The starting design is an antibody Fv modelled against a PIN domain-containing protein from Burkholderiales.

Target: MTSPLLRPALCVLDTQVLLDWALFDDPRVRPWAEAIQRGSVRWIYCAAMQVEALRVVHYPALARRFDPQASADKLADCFARWGQCCATPPTQHCLVCADPDDQMFLDLALAQHAANLLSRDRAVLQLARRARPLGLHIGPPESASAPG

Starting design: VH: DVQLQESGPSLVKPSQTLSLTCSVTGDGVTLKGWSWIRKFPGNRLEYMGFVEEDGDAYYNPSLKSRISITRDTSKNQYYLDLNSVTTEDTATYYCANISLFYWGQGTLVTVSA VL: DIVLTQSPATLSVTPGNSVSLSCRASQSILAAVHWYQQKSHESPRLLIKYASTLESGIPSRFSGSGSGTDFTLSINSVETEDFGMYFCQQSLGLPFTFGGGTKLEIK

Heavy- and light-chain residues carry the prefixes H: and L:, target residues have none, and numbering runs sequentially along each chain. The light chain covers the helix bearing Val51 and Arg55. The heavy chain surrounds Tyr59 and Pro60 and reaches an acidic stretch around Asp99. All structures here are computed, and every verdict on binding is a prediction from the modelled interface, not a measurement.

What happens if the first round changes H:Lys32 to Arg and H:Ala57 to Gln? Predicted affinity falls sharply, and the antibody cannot be placed reliably. In CDR-H1, the lysine formed salt bridges with Asp99, Asp102 and Asp121, while the CDR-H2 alanine grazed Pro60. Arginine keeps the charge, so shape may matter, but either change could be responsible.

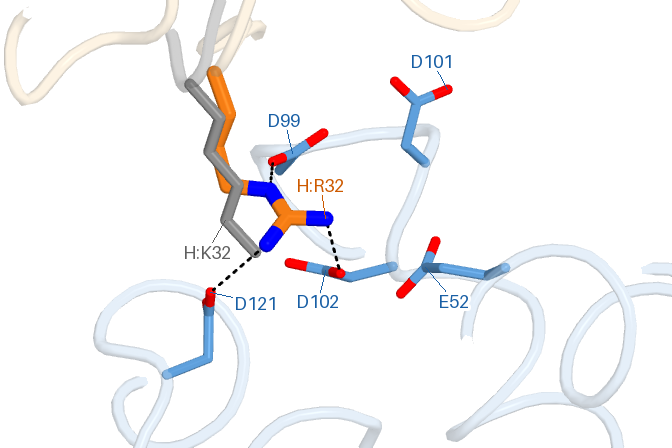
H:Lys32 to Arg is shown with Asp99, Asp102 and Asp121, the old side chain gray, the new one orange and target residues blue. Here and below, any dashes link polar atoms that lie close in one sampled model; only those that persist from model to model count as bonds in the text.

How about H:Gly28 to Leu with H:Asn97 to Ser? Predicted affinity drops steeply. The old residues only brushed Ala98 and Asp101, and their replacements make no lasting contact. H:Thr30 also loses its backbone hydrogen bond to Ala98, suggesting that CDR-H1 shifts without its flexible glycine.

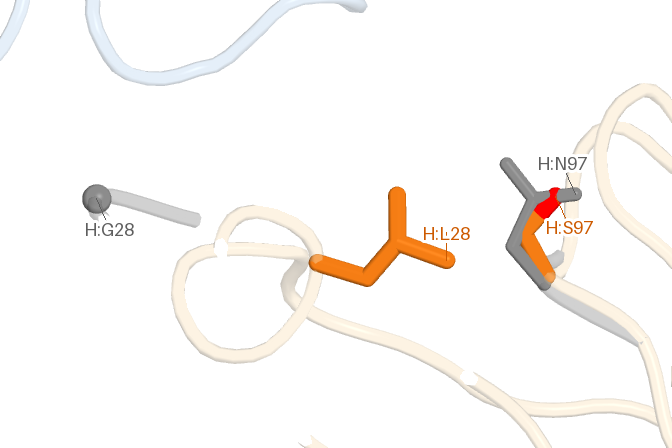
H:Gly28 to Leu and H:Asn97 to Ser are shown with the old binder laid onto the new pose.

What follows from H:Phe50 to Thr, H:Asn97 to Gly, L:Leu30 to Lys and L:Ala32 to Ser? There is a large fall in predicted affinity, with no dependable pose. The CDR-H2 phenylalanine lay against Tyr59 and Pro60, and both CDR-L1 residues against Val51. Polar replacements probably suit these nonpolar surfaces poorly.

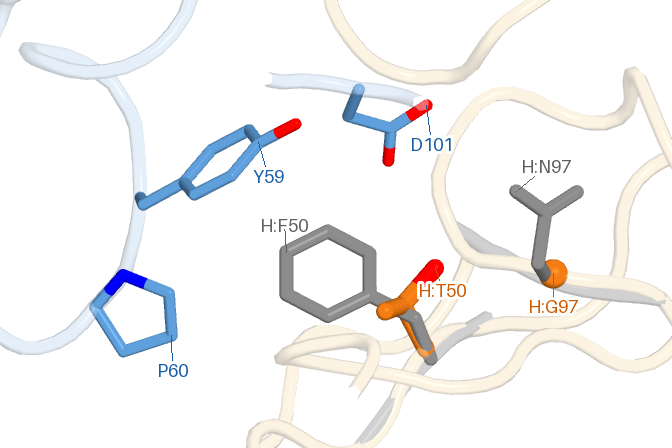
H:Phe50 to Thr and H:Asn97 to Gly are laid onto the earlier pose, with Tyr59, Pro60 and Asp101.

And H:Phe50 to Leu with L:Ser91 to Gly? Predicted affinity again falls a long way, leaving the pose uncertain. Leucine is hydrophobic but offers Tyr59 and Pro60 no flat ring. Glycine might also loosen CDR-L3, where the serine's backbone hydrogen-bonded to Arg55.

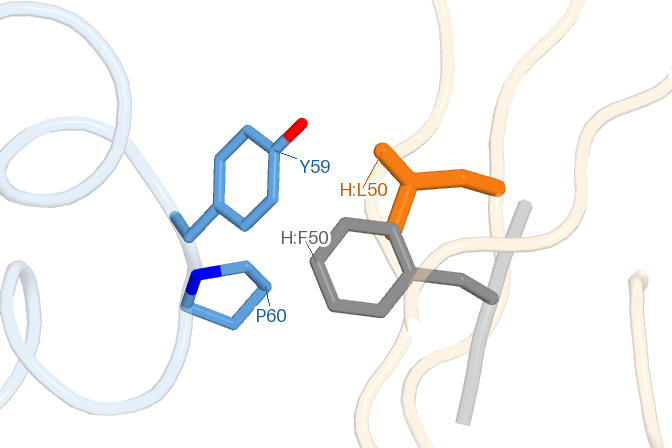
H:Phe50 to Leu is shown with Tyr59 and Pro60.

What comes of H:Asp56 to Thr, H:Tyr58 to Arg, L:Tyr50 to Phe and L:Leu94 to Met? Predicted affinity plunges, and no trustworthy pose emerges. Threonine cannot reproduce the aspartate's salt bridge to Arg64, and arginine replaces a ring resting on Pro60. The light-chain changes are milder, but affect residues touching Ala48, Val51, His58 and Tyr59.

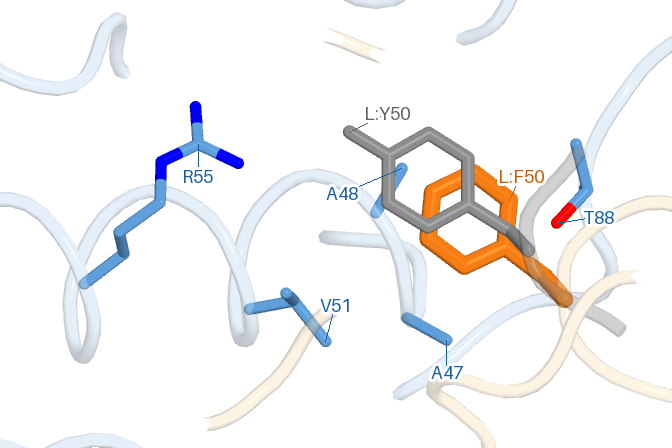
L:Tyr50 to Phe is shown with Ala48, Val51 and Arg55.

How does a round of H:Phe101 to Tyr, L:Ala31 to Pro, L:Ala32 to Gly and L:Glu55 to Val fare? Predicted affinity stays about level, so the starting design is kept. The CDR-H3 tyrosine meets Pro100, and the new proline touches Ala47 and Val51. However, glycine gives up the alanine's contact with Val51, and the bond to Ala98 disappears. Gains and losses may cancel.

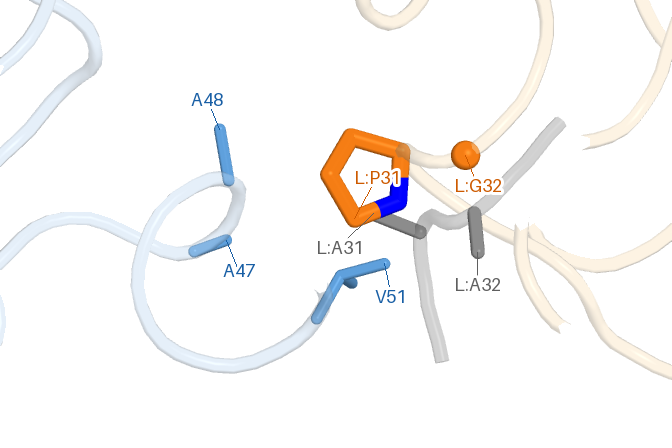
L:Ala31 to Pro and L:Ala32 to Gly are shown with Ala47, Ala48 and Val51.

What about H:Lys32 to His, H:Ser99 to His, L:Leu30 to Phe and L:Thr53 to Tyr? Predicted affinity falls heavily, and the placement becomes unreliable. Mostly uncharged histidine replaces the lysine among the aspartates. Rings also replace smaller residues that hydrogen-bonded to Asp101 or touched Val51 and Thr88, so crowding is plausible.

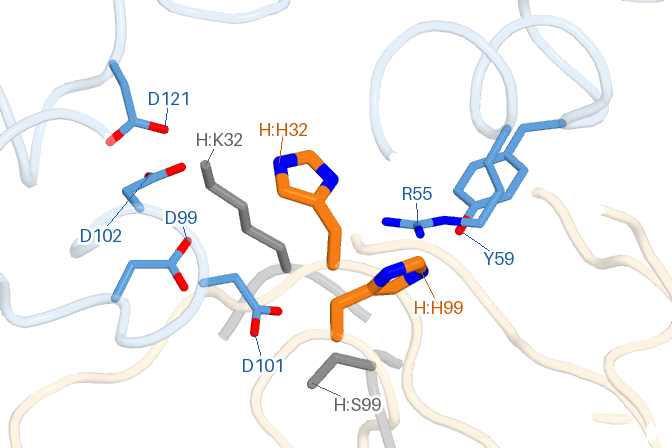
H:Lys32 to His and H:Ser99 to His are laid onto the earlier pose, with Asp99, Asp101, Asp102 and Asp121.

What does H:Gly33 to Ile do alone? Predicted affinity rises, making this the best design so far. Glycine made no lasting contact from this CDR-H1 position, whereas isoleucine lies against Tyr59, probably filling space beside the ring. H:Glu52 now also touches Tyr59 and hydrogen-bonds to the backbone of Ala61. With only one change, the credit is clear.

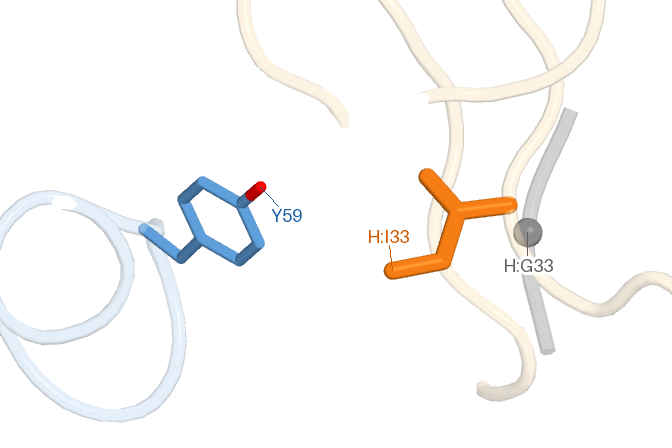
H:Gly33 to Ile is shown with Tyr59.

With H:Ile33 in place, what of H:Val29 to Ile and H:Phe101 to Tyr? Predicted affinity falls. The tyrosine reaches Pro100, but isoleucine loses the valine's contact with that same proline. H:Leu31 leaves it too, and the Ala98 hydrogen bond and Asp99 salt bridge go, suggesting that CDR-H1 is displaced.

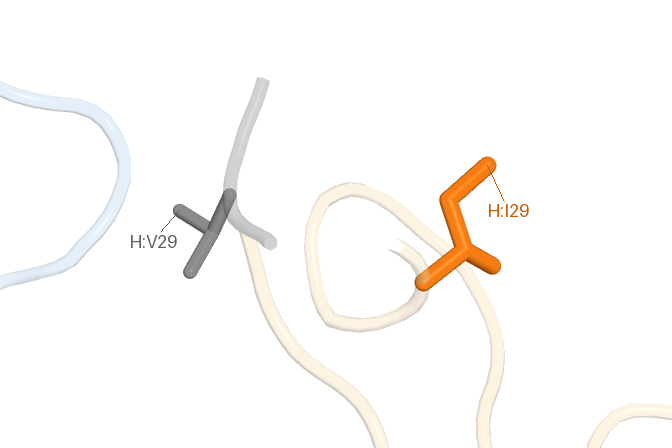
H:Val29 to Ile is shown with the old binder laid onto the new pose.

Suppose the round brings H:Asp54 to Ser, H:Ala57 to Ile, H:Phe101 to Tyr and L:Ala32 to Gly? Predicted affinity rises, and all four are carried forward. Tyrosine takes over Pro100 from CDR-H1, and glycine eases away from Val51. L:Tyr50 and L:Ser91 gain hydrogen bonds to Arg55, perhaps because the lost methyl group lets the light chain settle differently. The CDR-H2 changes add no evident contact, and no single change can claim the gain.

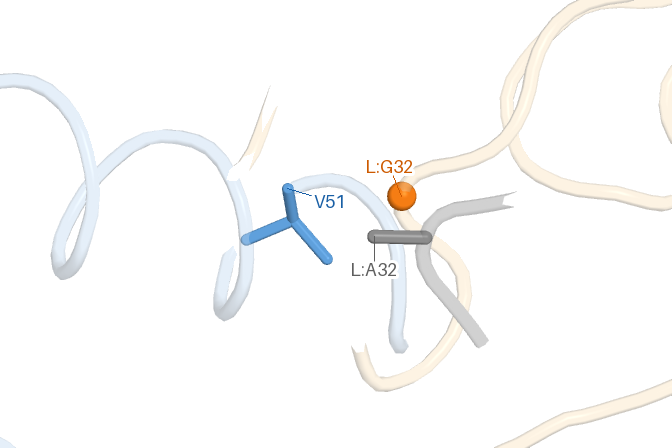
L:Ala32 to Gly is shown with Val51.

Where do H:Glu52 to Tyr, L:Ser91 to Thr, L:Leu94 to Ser and L:Phe96 to Leu lead? Predicted affinity sinks far below the best design so far, with no credible pose. The glutamate that bonded to Ala61 is gone. So are three CDR-L3 side chains that met Arg55, His58 and Tyr59, so several contacts may fail together.

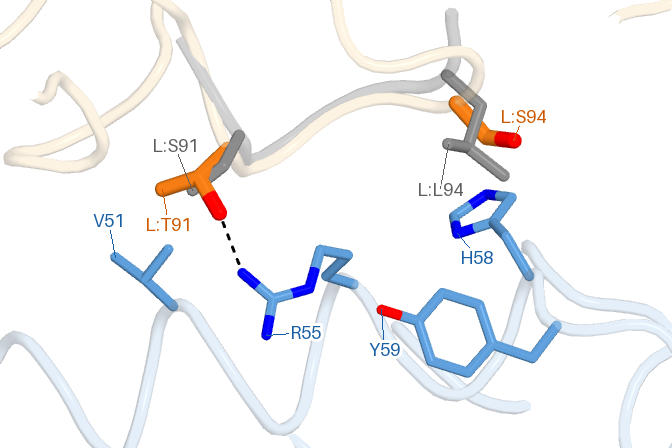
L:Ser91 to Thr and L:Leu94 to Ser are shown with Arg55, His58 and Tyr59.

What if the changes are L:Ser91 to Gly and L:Phe96 to Thr? Predicted affinity declines. Glycine keeps the backbone hydrogen bond to Arg55 but lacks the serine's hydroxyl, and threonine does not reach the arginine as the ring did. L:Tyr50 loses its bond too, so Arg55 appears less well held.

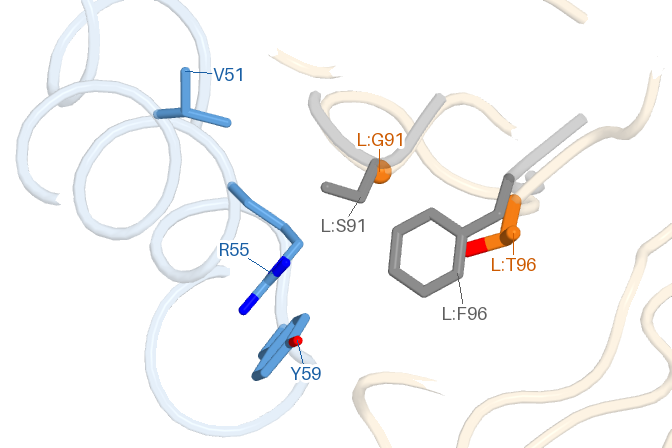
L:Ser91 to Gly and L:Phe96 to Thr are shown with Val51, Arg55 and Tyr59.

How do H:Glu52 to Lys, H:Ile98 to Met, L:Gly32 to Val and L:Ser91 to Thr turn out? The fall in predicted affinity is large, and the pose is in doubt. Lysine cannot accept a backbone hydrogen bond from Ala61 as glutamate can, and methionine replaces a branched neighbour of Tyr59. Valine and threonine may crowd Val51 and Arg55.

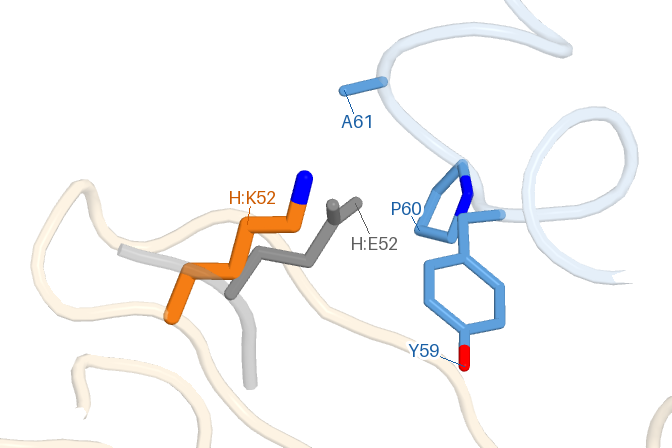
H:Glu52 to Lys is laid onto the earlier pose, with Tyr59, Pro60 and Ala61.

What is the effect of H:Glu53 to Lys with L:Glu55 to Val? Predicted affinity rises, and both join the best design so far. Neither position, in CDR-H2 and CDR-L2 respectively, holds the target before or after, so their contacts do not explain it. The framework residue L:Lys49 does gain a hydrogen bond to the Pro100 backbone. Shedding two negative charges might also help against the target's aspartates.

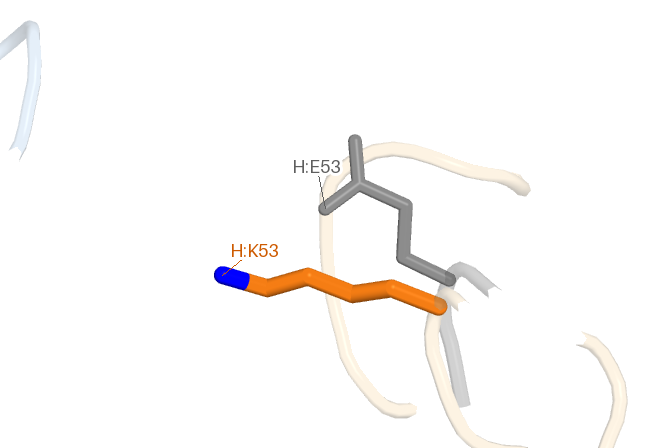
H:Glu53 to Lys is shown with no target residue close enough to draw.

What about the reversions H:Ser54 to Asp, H:Ile57 to Ala, L:Gly32 to Ala and L:Val55 to Glu? Predicted affinity falls sharply. Alanine regains Val51 and H:Lys32 recovers three salt bridges, but H:Glu52 and H:Asp56 lose their hold on Ala61, and H:Tyr101 leaves Pro100. Those salt bridges apparently cannot make up for the altered fit.

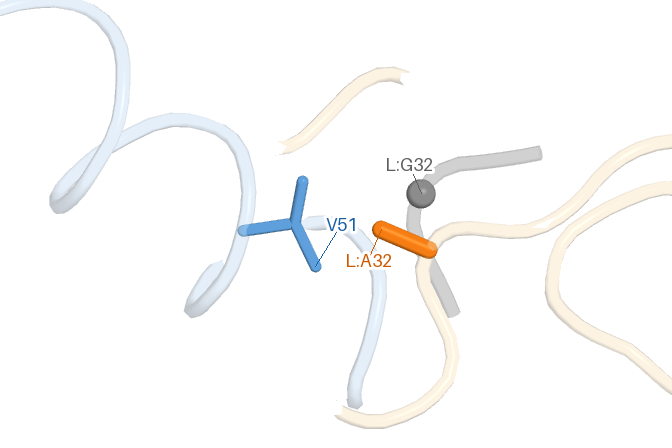
L:Gly32 to Ala is shown with Val51.

And L:Ser91 to Arg with L:Leu92 to Phe? Predicted affinity goes down. Arginine keeps the backbone bond to Arg55 but trades the serine's other hydrogen bond for a probably repulsive positive charge. Phenylalanine only skims Val51, where leucine sat snugly, and H:Ile98 loses Tyr59.

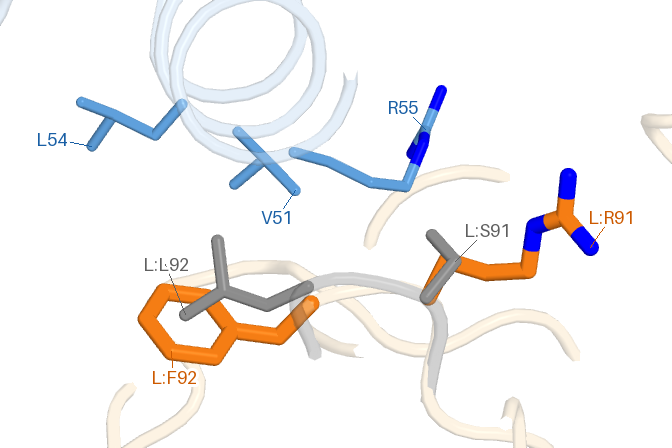
L:Ser91 to Arg and L:Leu92 to Phe are shown with Val51, Leu54 and Arg55.

The best design overall comes from the fourteenth round and carries H:Ile33, H:Lys53, H:Ser54, H:Ile57, H:Tyr101, L:Gly32 and L:Val55. Its predicted affinity is far above the starting design's, and its interface is modelled with confidence.

Final design: VH: DVQLQESGPSLVKPSQTLSLTCSVTGDGVTLKIWSWIRKFPGNRLEYMGFVEKSGDIYYNPSLKSRISITRDTSKNQYYLDLNSVTTEDTATYYCANISLYYWGQGTLVTVSA VL: DIVLTQSPATLSVTPGNSVSLSCRASQSILAGVHWYQQKSHESPRLLIKYASTLVSGIPSRFSGSGSGTDFTLSINSVETEDFGMYFCQQSLGLPFTFGGGTKLEIK

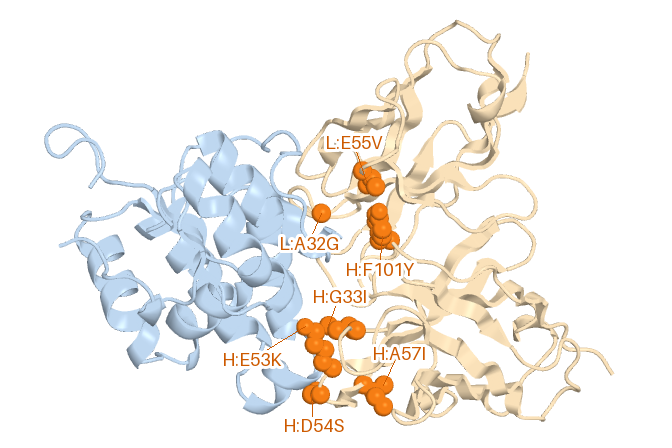
The whole final complex shows the target in pale blue, the binder in pale orange and side chains that differ from the start as orange spheres.

The predictions favor enclosing Tyr59 and Pro60 with branched and aromatic side chains: H:Ile33, the only change tested alone, along with H:Phe50, H:Tyr58 and H:Ile98. Beside them, acidic H:Glu52 and H:Asp56 suit the Ala61 backbone and Arg64. Arg55 is best served by hydrogen bonds from L:Tyr50 and small L:Ser91, plus the ring of L:Phe96. Leucines at L:30, L:92 and L:94 cover Val51 and His58, with glycine at L:32 leaving room. Tyrosines at H:101 and H:102 meet Pro100, while H:Ser99 bonds to Asp101.

Although these changes came in groups, the predictions argue against positive charge beside Arg55, polar or bulkier residues against Val51, losing the rings around Pro60, and restoring the H:Lys32 salt bridges at the expense of the fit at Ala61 and Pro100.